Student: The target is the regulator of nucleoside diphosphate kinase from Algoriphagus.

Its sequence is: MKLQLKESDYLIIRSLITNSKTQIPLNEKLKLEEEIQKSRIIKDRNFPPDVVCLGCRVEILDLNSMIKNTLIIVLPEEARIKEQKVSLFAPLAIALLGEKEGQIIQWKVQRGTLRLKIIKVEQAVD

The starting minibinder is: MSKEEVKKFLEELLKEIDEGEKKGVSFSEIREEVKKKVDELLEKMSPDDDDKAYKVLIMLLAFMPYETVKQLQELVRYYIKKLD

Modelled complex:
């Protein structure tokens, strides 16, 4: 599956990965670089309003448990779980980035696969 | 495995995180040990275990930070309270 990346997000992610200031495990860093390399980069003014990007508030529904989760995807230093602000590099945030509202993603965990539906995407204004 | 047993597991995990920080263990090592222990617990759990406890562990892995010990401590505390 190919990521749709907002150009400004792509530049931010690439800068963070290349500077190695984050403590992302090497194998996960390499996987992310590979996915970004395959991604379709879209200029900010053309970016679809229903696609997950940095700064988005995202509502997801776990189709197995019917539990809803809301997260705001933020820069790593801004992460604060009590405010539902989750780092751009958190595993689930990476899995959601570039996905479209209404899509169901399959996110693999060690013991199985979650089916997560993106039920709402709210992009930050300006 | 019961909700109470998972809550106790997380409380012990938080103590281990605190102790590692005090001893100067790197965040990378602390994070990998936390991930390993949560993965090992998930491997032991069955579909018949408490759904909420299972999902809490899954969400802990899903939101696991790569930045600071403080963020990891906050995540574990957050999910301990979710099991109350």
């Amino acid at each position: 599956m190919k990521l749709q990346l907002k150009e400004s997000d792509y530049l931010i992610i690439r800068s963070l990965i290349t500077n190695s200031k984050t403590q992302i495990p090497l194998n996960e860093k390499l996987k992310l670089e590979e996915e970004i390399q395959k991604s379709r980069i879209i200029k900010d003014r053309n970016f679809p309003p229903d696609v997950v990007c940095l700064g988005c508030r995202v509502e997801i529904l776990d189709l197995n448990s019917m539990i809803k989760n809301t997260l705001i995807i933020v820069l790593p230093e801004e992460a604060r779980i009590k405010e539902q602000k989750v780092s751009l590099f958190a595993p689930l945030a990476i899995a959601l980035l570039g996905e479209k509202e209404g899509q169901i993603i399959q996110w693999k965990v060690q013991r199985g696969t979650l089916r997560l539906k993106i039920i709402k995407v709210e992009q930050a204004v300006d | 495995m019961s909700k109470e047993e998972v809550k106790k597991f997380l409380e012990e995990l938080l103590k281990e995180i605190d102790e590692g920080e005090k001893k100067g263990v790197s965040f990378s090592e602390i994070r990998e040990e936390v991930k390993k222990k949560v993965d090992e617990l998930l491997e032991k759990m069955s579909p018949d275990d408490d759904d909420k406890a299972y999902k809490v562990l899954i969400m802990l892995l899903a939101f696991m930070p790569y930045e600071t010990v403080k963020q990891l401590q906050e995540l574990v505390r957050y999910y301990i309270k979710k099991l109350d």

Every structure and binding effect here is predicted by computer rather than measured.

Before I order arginine in place of the binder's Met59, is it expected to hurt binding?

Tutor: Yes, predicted binding suffers. Met59, in helix 3, only grazes the target's Asn69, yet with arginine no reliable pose emerges. The site may tolerate a charge poorly.

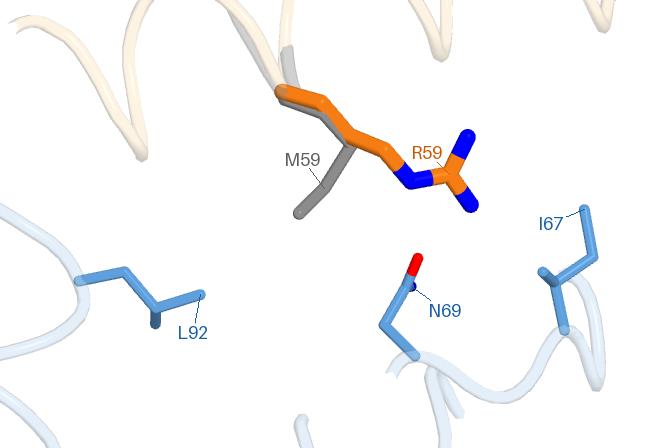
Arginine (orange) in place of binder Met59 (gray), with target Ile67, Asn69 and Leu92 in blue. Only one of the repeated predictions is pictured each time, with dashes for its possible hydrogen bonds; the text follows the consensus of the predictions, so the two can differ.

Student: Is binding preserved with phenylalanine in place of the binder's Arg31?

Tutor: Yes, essentially preserved in the prediction, so the starting design remains the current lead. Either side chain rests against the target's Pro25 from helix 2, suggesting the charge is dispensable. Elsewhere, binder Ile58 loses contact with target Leu114.

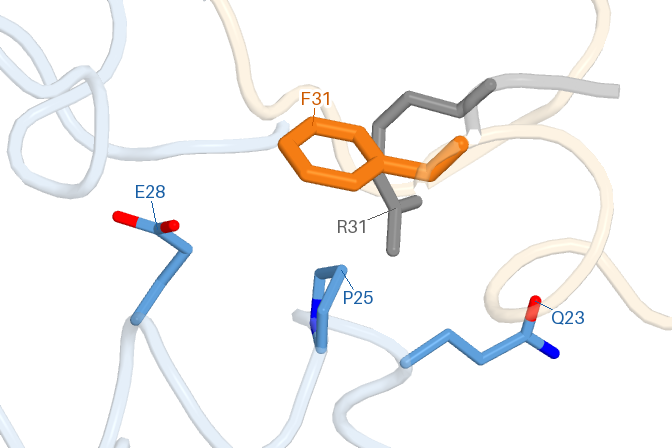
Phenylalanine in place of Arg31, with target Gln23, Pro25 and Glu28.

Student: True or false: aspartate in place of the binder's Ala62 would outperform the current lead.

Tutor: False, it is predicted to do far worse. Ala62, in helix 3, nestles against the target's Leu92 and Trp107, and its backbone hydrogen-bonds to that leucine's backbone. Aspartate leaves no dependable pose, plausibly because burying a charge among those hydrophobic groups is costly.

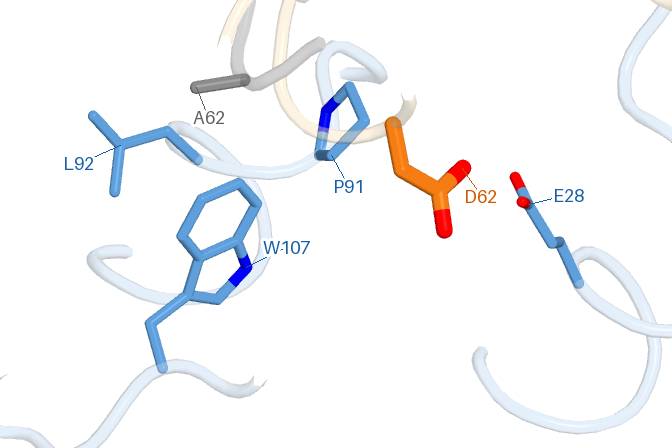
Aspartate in place of Ala62, overlaid on the earlier pose, with target Pro91, Leu92 and Trp107.

Student: Would proline in place of the binder's Glu74 hurt binding?

Tutor: Yes, predicted binding suffers badly. Glu74 merely brushes the target's Ile81, but it lies in helix 4. Proline lacks the backbone hydrogen a helix needs, so distortion may explain why the variant cannot be placed reliably.

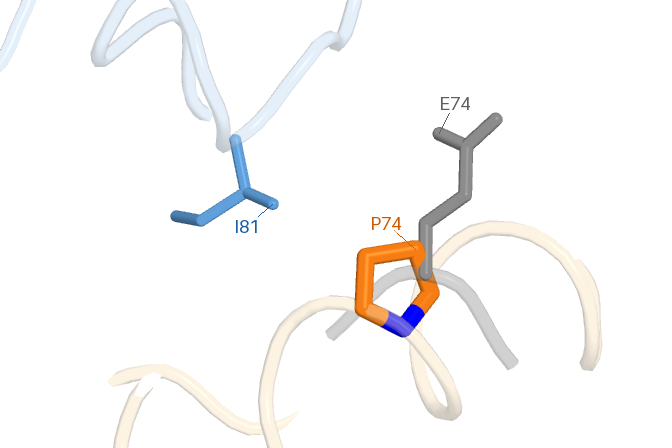
Proline in place of Glu74, with target Ile81.

Student: Does binding hold up with valine in place of the binder's Ala62?

Tutor: No, it is predicted to fall sharply, and no convincing complex forms. Valine is uncharged, so its branched bulk may simply be too much where the binder's backbone meets the target's Leu92.

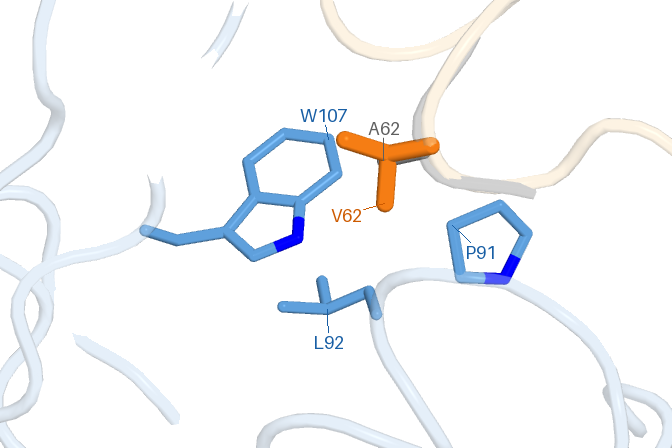
Valine in place of Ala62, overlaid on the earlier pose, with target Pro91, Leu92 and Trp107.

Student: True or false: tyrosine in place of the binder's Ala62 would beat the current lead.

Tutor: False, predicted binding is far weaker, again without a trustworthy pose. Charged, branched and aromatic replacements all exceed alanine in size, which points to a lack of room beside the target's Leu92 and Trp107.

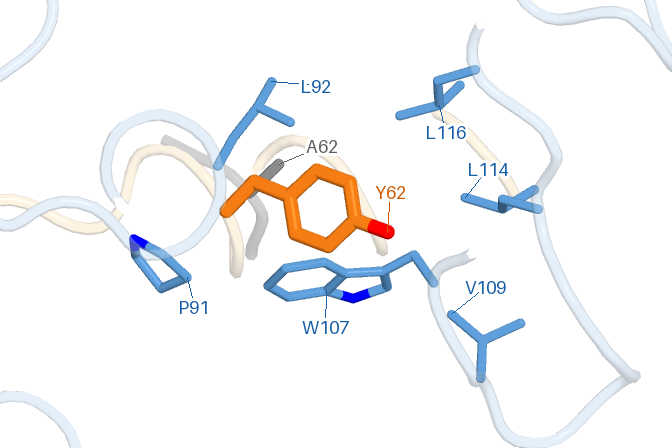
Tyrosine in place of Ala62, with target Leu92, Trp107 and Val109.

Student: Before I order methionine in place of the binder's Leu42, does it hurt binding?

Tutor: No, the substitution is predicted to be essentially neutral, and it is not kept. Both residues only skim the target's Arg111 from helix 2, so little changes at the interface.

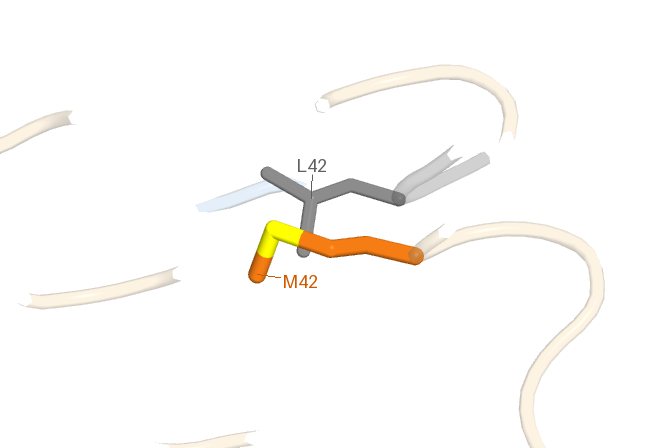
Methionine in place of the binder's Leu42.

Student: Is binding preserved with leucine in place of the binder's Tyr66?

Tutor: Yes, predicted binding is about level, and tyrosine stays. From its loop, Tyr66 contacts the target's Ile24, Pro25, Glu28, Phe89 and Pro91, hydrogen-bonding to Glu28. Leucine just brushes target Gln23 and Ala79, while binder Pro65 comes against target Glu28. That may compensate partly, but the contacts do not fully explain the tie.

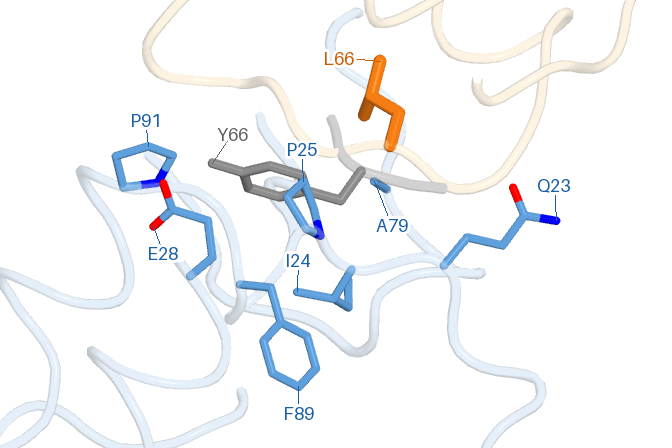
Leucine in place of Tyr66, with target Ile24, Pro25, Glu28, Phe89 and Pro91.

Student: True or false: leucine in place of the binder's Asp39 would outperform the current lead.

Tutor: False, it is expected to underperform. Asp39, in helix 2, lies against the target's Gln110, whereas the leucine variant has no clear placement. A polar partner may suit that glutamine better.

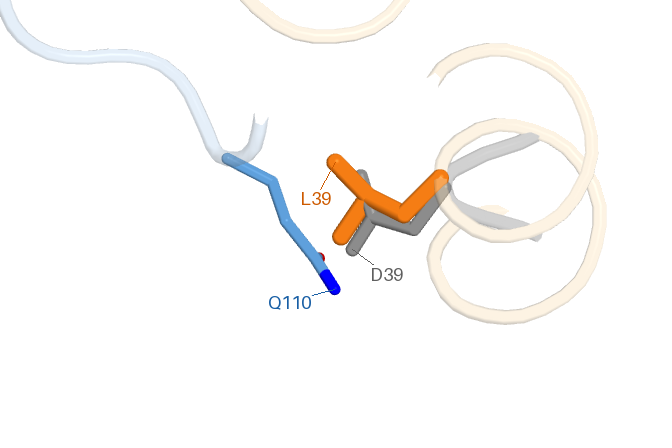
Leucine in place of Asp39, overlaid on the earlier pose, with target Gln110.

Student: Would leucine in place of the binder's Tyr78 harm binding?

Tutor: Yes, severely, according to the prediction. Tyr78, in helix 4, leans on the target's Ile81, and with leucine the pose becomes uncertain. The broad ring probably provides packing that a smaller hydrophobic side chain cannot.

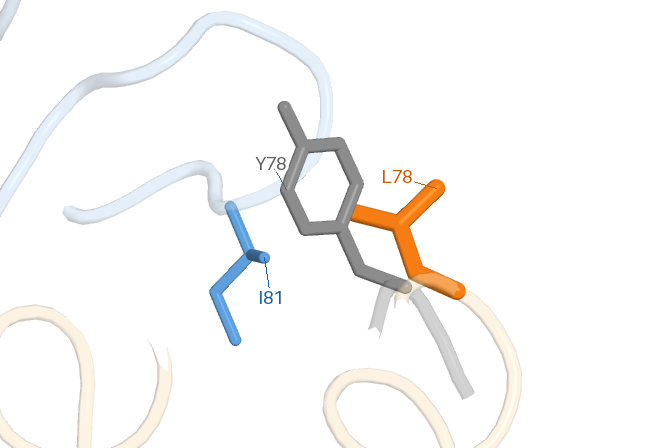
Leucine in place of Tyr78, with target Ile81.

Student: Is binding maintained with tyrosine in place of the binder's Leu42?

Tutor: No, predicted binding is reduced, with no reliable pose. Leucine's faint contact with the target's Arg111 hardly explains that. Since flexible methionine is tolerated, the bulky ring may disturb the binder's own packing.

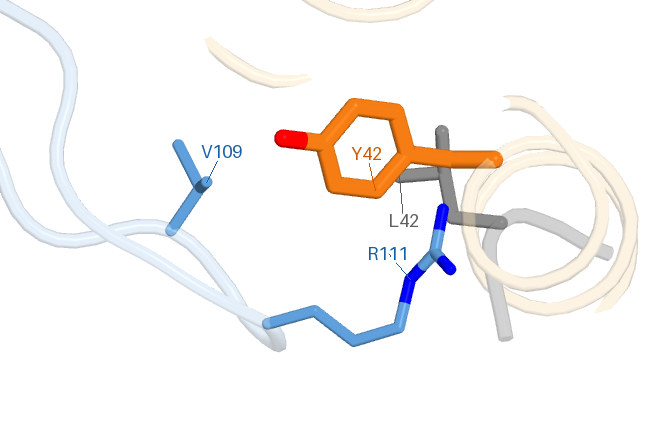
Tyrosine in place of Leu42, with target Val109 and Arg111.

Student: True or false: phenylalanine in place of the binder's Leu61 would beat the current lead.

Tutor: False, the two are predicted to tie, so leucine stays. In helix 3, the ring turns a glancing contact with the target's Trp107 into real packing, but binder Tyr66 stops packing against target Glu28. The changes may cancel.

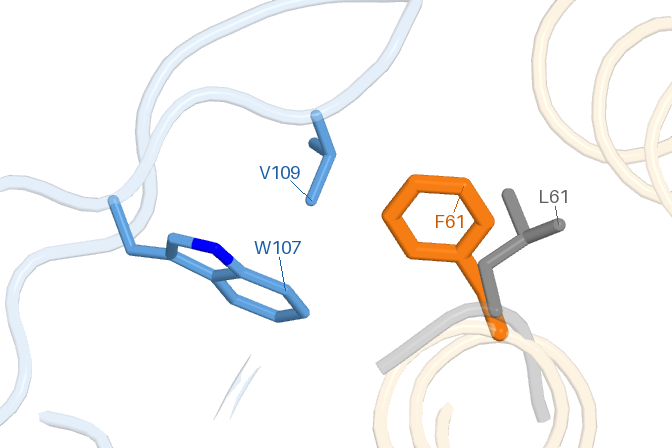
Phenylalanine in place of Leu61, with target Trp107 and Val109.

Student: Before I order isoleucine in place of the binder's Phe63, does it hurt binding?

Tutor: No, it is predicted to help greatly, and this variant becomes the current lead. From helix 3, both residues meet the target's Ile81, Val86 and Leu92. Binder Asp39 and Ile58 even lose their packing against target Gln110 and Leu114, respectively, so the contacts alone do not explain the gain. The more compact isoleucine may fit this aliphatic patch better.

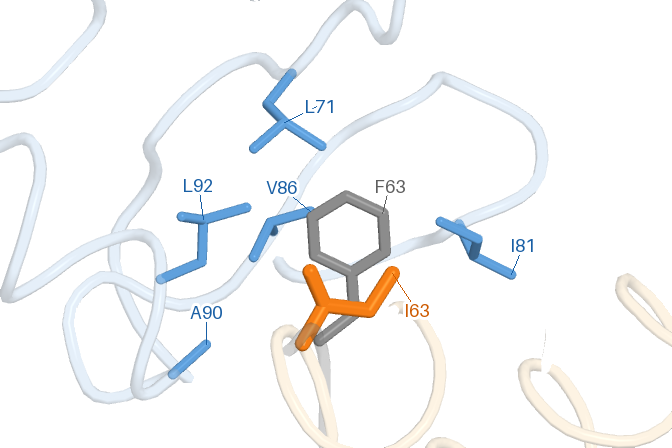
Isoleucine in place of Phe63, with target Ile81, Val86 and Leu92.

Student: Is binding preserved if we add isoleucine in place of the binder's Glu67?

Tutor: No, predicted binding drops steeply. This loop glutamate sits against the target's Pro76 and hydrogen-bonds to its Ser87. Isoleucine cannot make that bond, and the binder takes a different pose, where the new residue only grazes target Asn69 and Ile81. Glutamate may help set the binder's orientation.

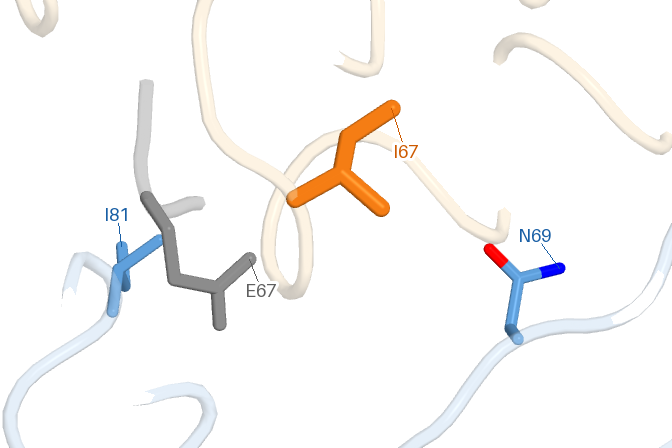
Isoleucine in place of Glu67, with the earlier binder overlaid on the variant's pose and target Asn69 and Ile81 shown.

Student: True or false: leucine in place of the binder's Glu74 would outperform the current lead.

Tutor: False, it is predicted to bind less well. Glu74 lightly touches the target's Arg80 and Ile81, and leucine keeps only the latter. Binder Tyr78 gains contact with target Lys82, but binder Lys55 loses the salt bridge it makes to target Asp62 in the current lead. Leucine suits helices, so lost electrostatic attraction seems likelier here than distortion.

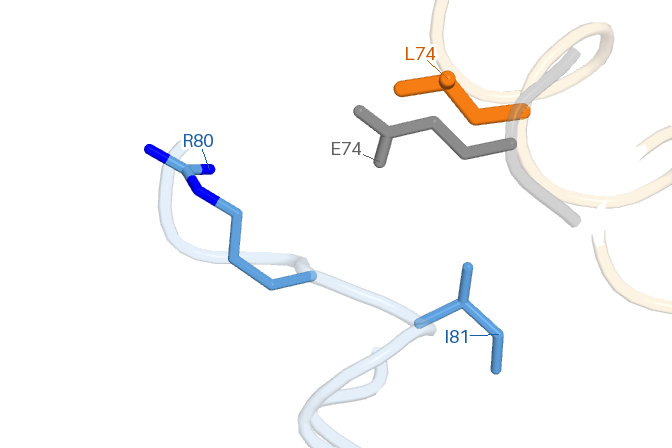
Leucine in place of Glu74, with target Arg80 and Ile81.

Student: Would tyrosine in place of the binder's Arg31 hurt binding?

Tutor: No, predicted binding improves, and Tyr31 joins Ile63 in the current lead. Arg31 has no stable target contact by this stage, whereas tyrosine lies against the target's Pro25. Binder Tyr66 trades target Glu28, Phe89 and Pro91 for Gln23, and binder Glu67 reaches target Glu77. Aromatic rings pack well against proline, but phenylalanine only ties in the starting design, so the hydroxyl or the Ile63 background may matter.

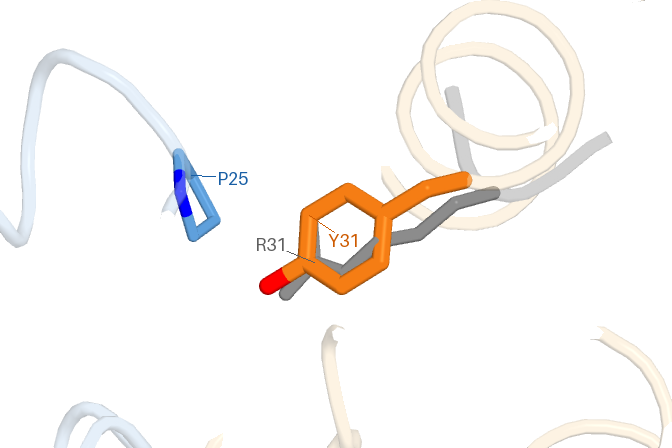
Tyrosine in place of Arg31, with target Pro25.

Student: On this background, is binding preserved with arginine in place of the binder's Met59?

Tutor: No, predicted binding is again reduced. Both side chains now sit against the target's Asn69, and with arginine binder Phe27 gains target Pro25. However, binder Ala62 loses its packing with target Leu92, as does binder Tyr66 with target Gln23 and Ile24. Arginine seems to unsettle the wider interface.

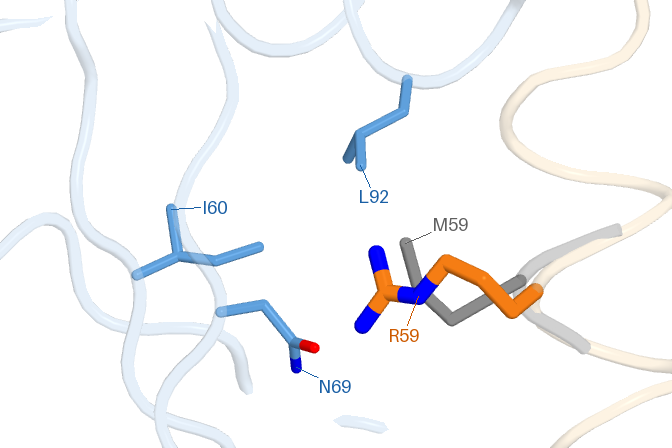
Arginine in place of Met59, with target Ile60, Asn69 and Leu92.

Student: True or false: tryptophan in place of the binder's Met64 would beat the current lead.

Tutor: False, it is expected to fall far behind. This loop methionine scarcely reaches the target's Ala90, and tryptophan adds only a light touch on its Ser87. Binder Ala62 again loses its packing with target Leu92, perhaps because the large ring shifts the nearby backbone.

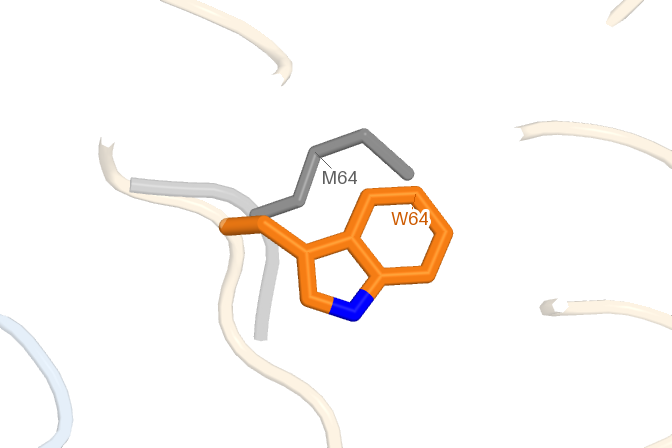
Tryptophan in place of the binder's Met64.

Student: Before I order methionine in place of the binder's Lys55, does it hurt binding?

Tutor: No, it is predicted to help, and the substitution is carried forward. From helix 3, lysine forms a salt bridge with the target's Asp62 and touches its Ile67, while methionine packs against both. Binder Glu43 gains a backbone hydrogen bond to target Arg111, and binder Asp51 and Ile58 meet target Ser65 and Leu114, respectively, though binder Tyr54 leaves target Arg111. The added contacts plausibly outweigh the lost salt bridge.

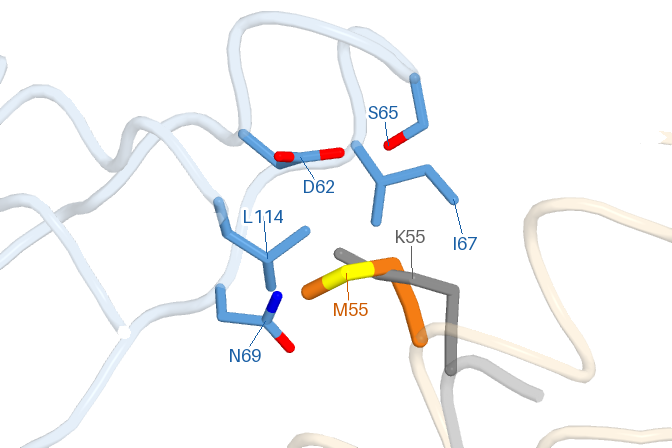
Methionine in place of Lys55, with target Asp62, Ser65, Ile67 and Leu114.

Student: Which design is best overall?

Tutor: The one combining Tyr31, Met55 and Ile63. It has a confidently modelled interface and is predicted to bind far better than the start.

Its sequence is: MSKEEVKKFLEELLKEIDEGEKKGVSFSEIYEEVKKKVDELLEKMSPDDDDKAYMVLIMLLAIMPYETVKQLQELVRYYIKKLD

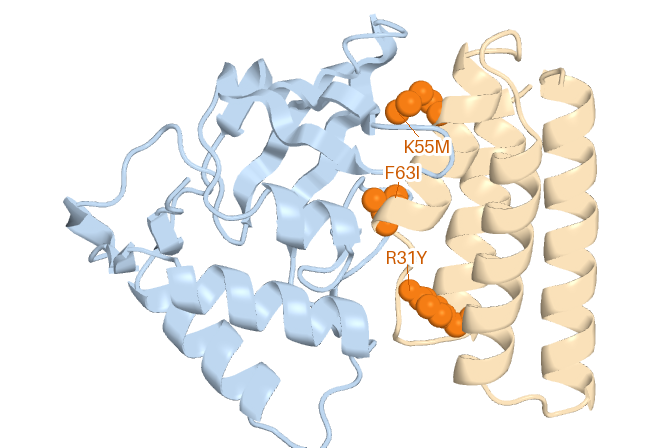
The final complex, with the target pale blue, the binder pale orange and the substituted side chains as orange spheres.

Student: What does this target want from a binder?

Tutor: The predictions favor a closely fitting, hydrophobic face on helix 3. That means tiny alanine at binder position 62, against target Leu92 and Trp107, and isoleucine at 63, against target Val86 and Leu92. Methionine does better than lysine at binder position 55 and arginine at 59, while Ile58 covers the target's Val109 and Leu114.

Around that face, they favor tyrosines at binder positions 31 and 78, against target Pro25 and Ile81, and keeping the binder's acidic Asp39, Glu67 and Glu74 over the hydrophobic replacements tried. Its Tyr66 is more replaceable than its contacts suggest, at least in the starting design.

In the binder, they argue against enlarging Ala62, putting bulky rings at 42 or 64, and placing proline within helix 4. Even a position that hardly reaches the target can cost a great deal of predicted binding.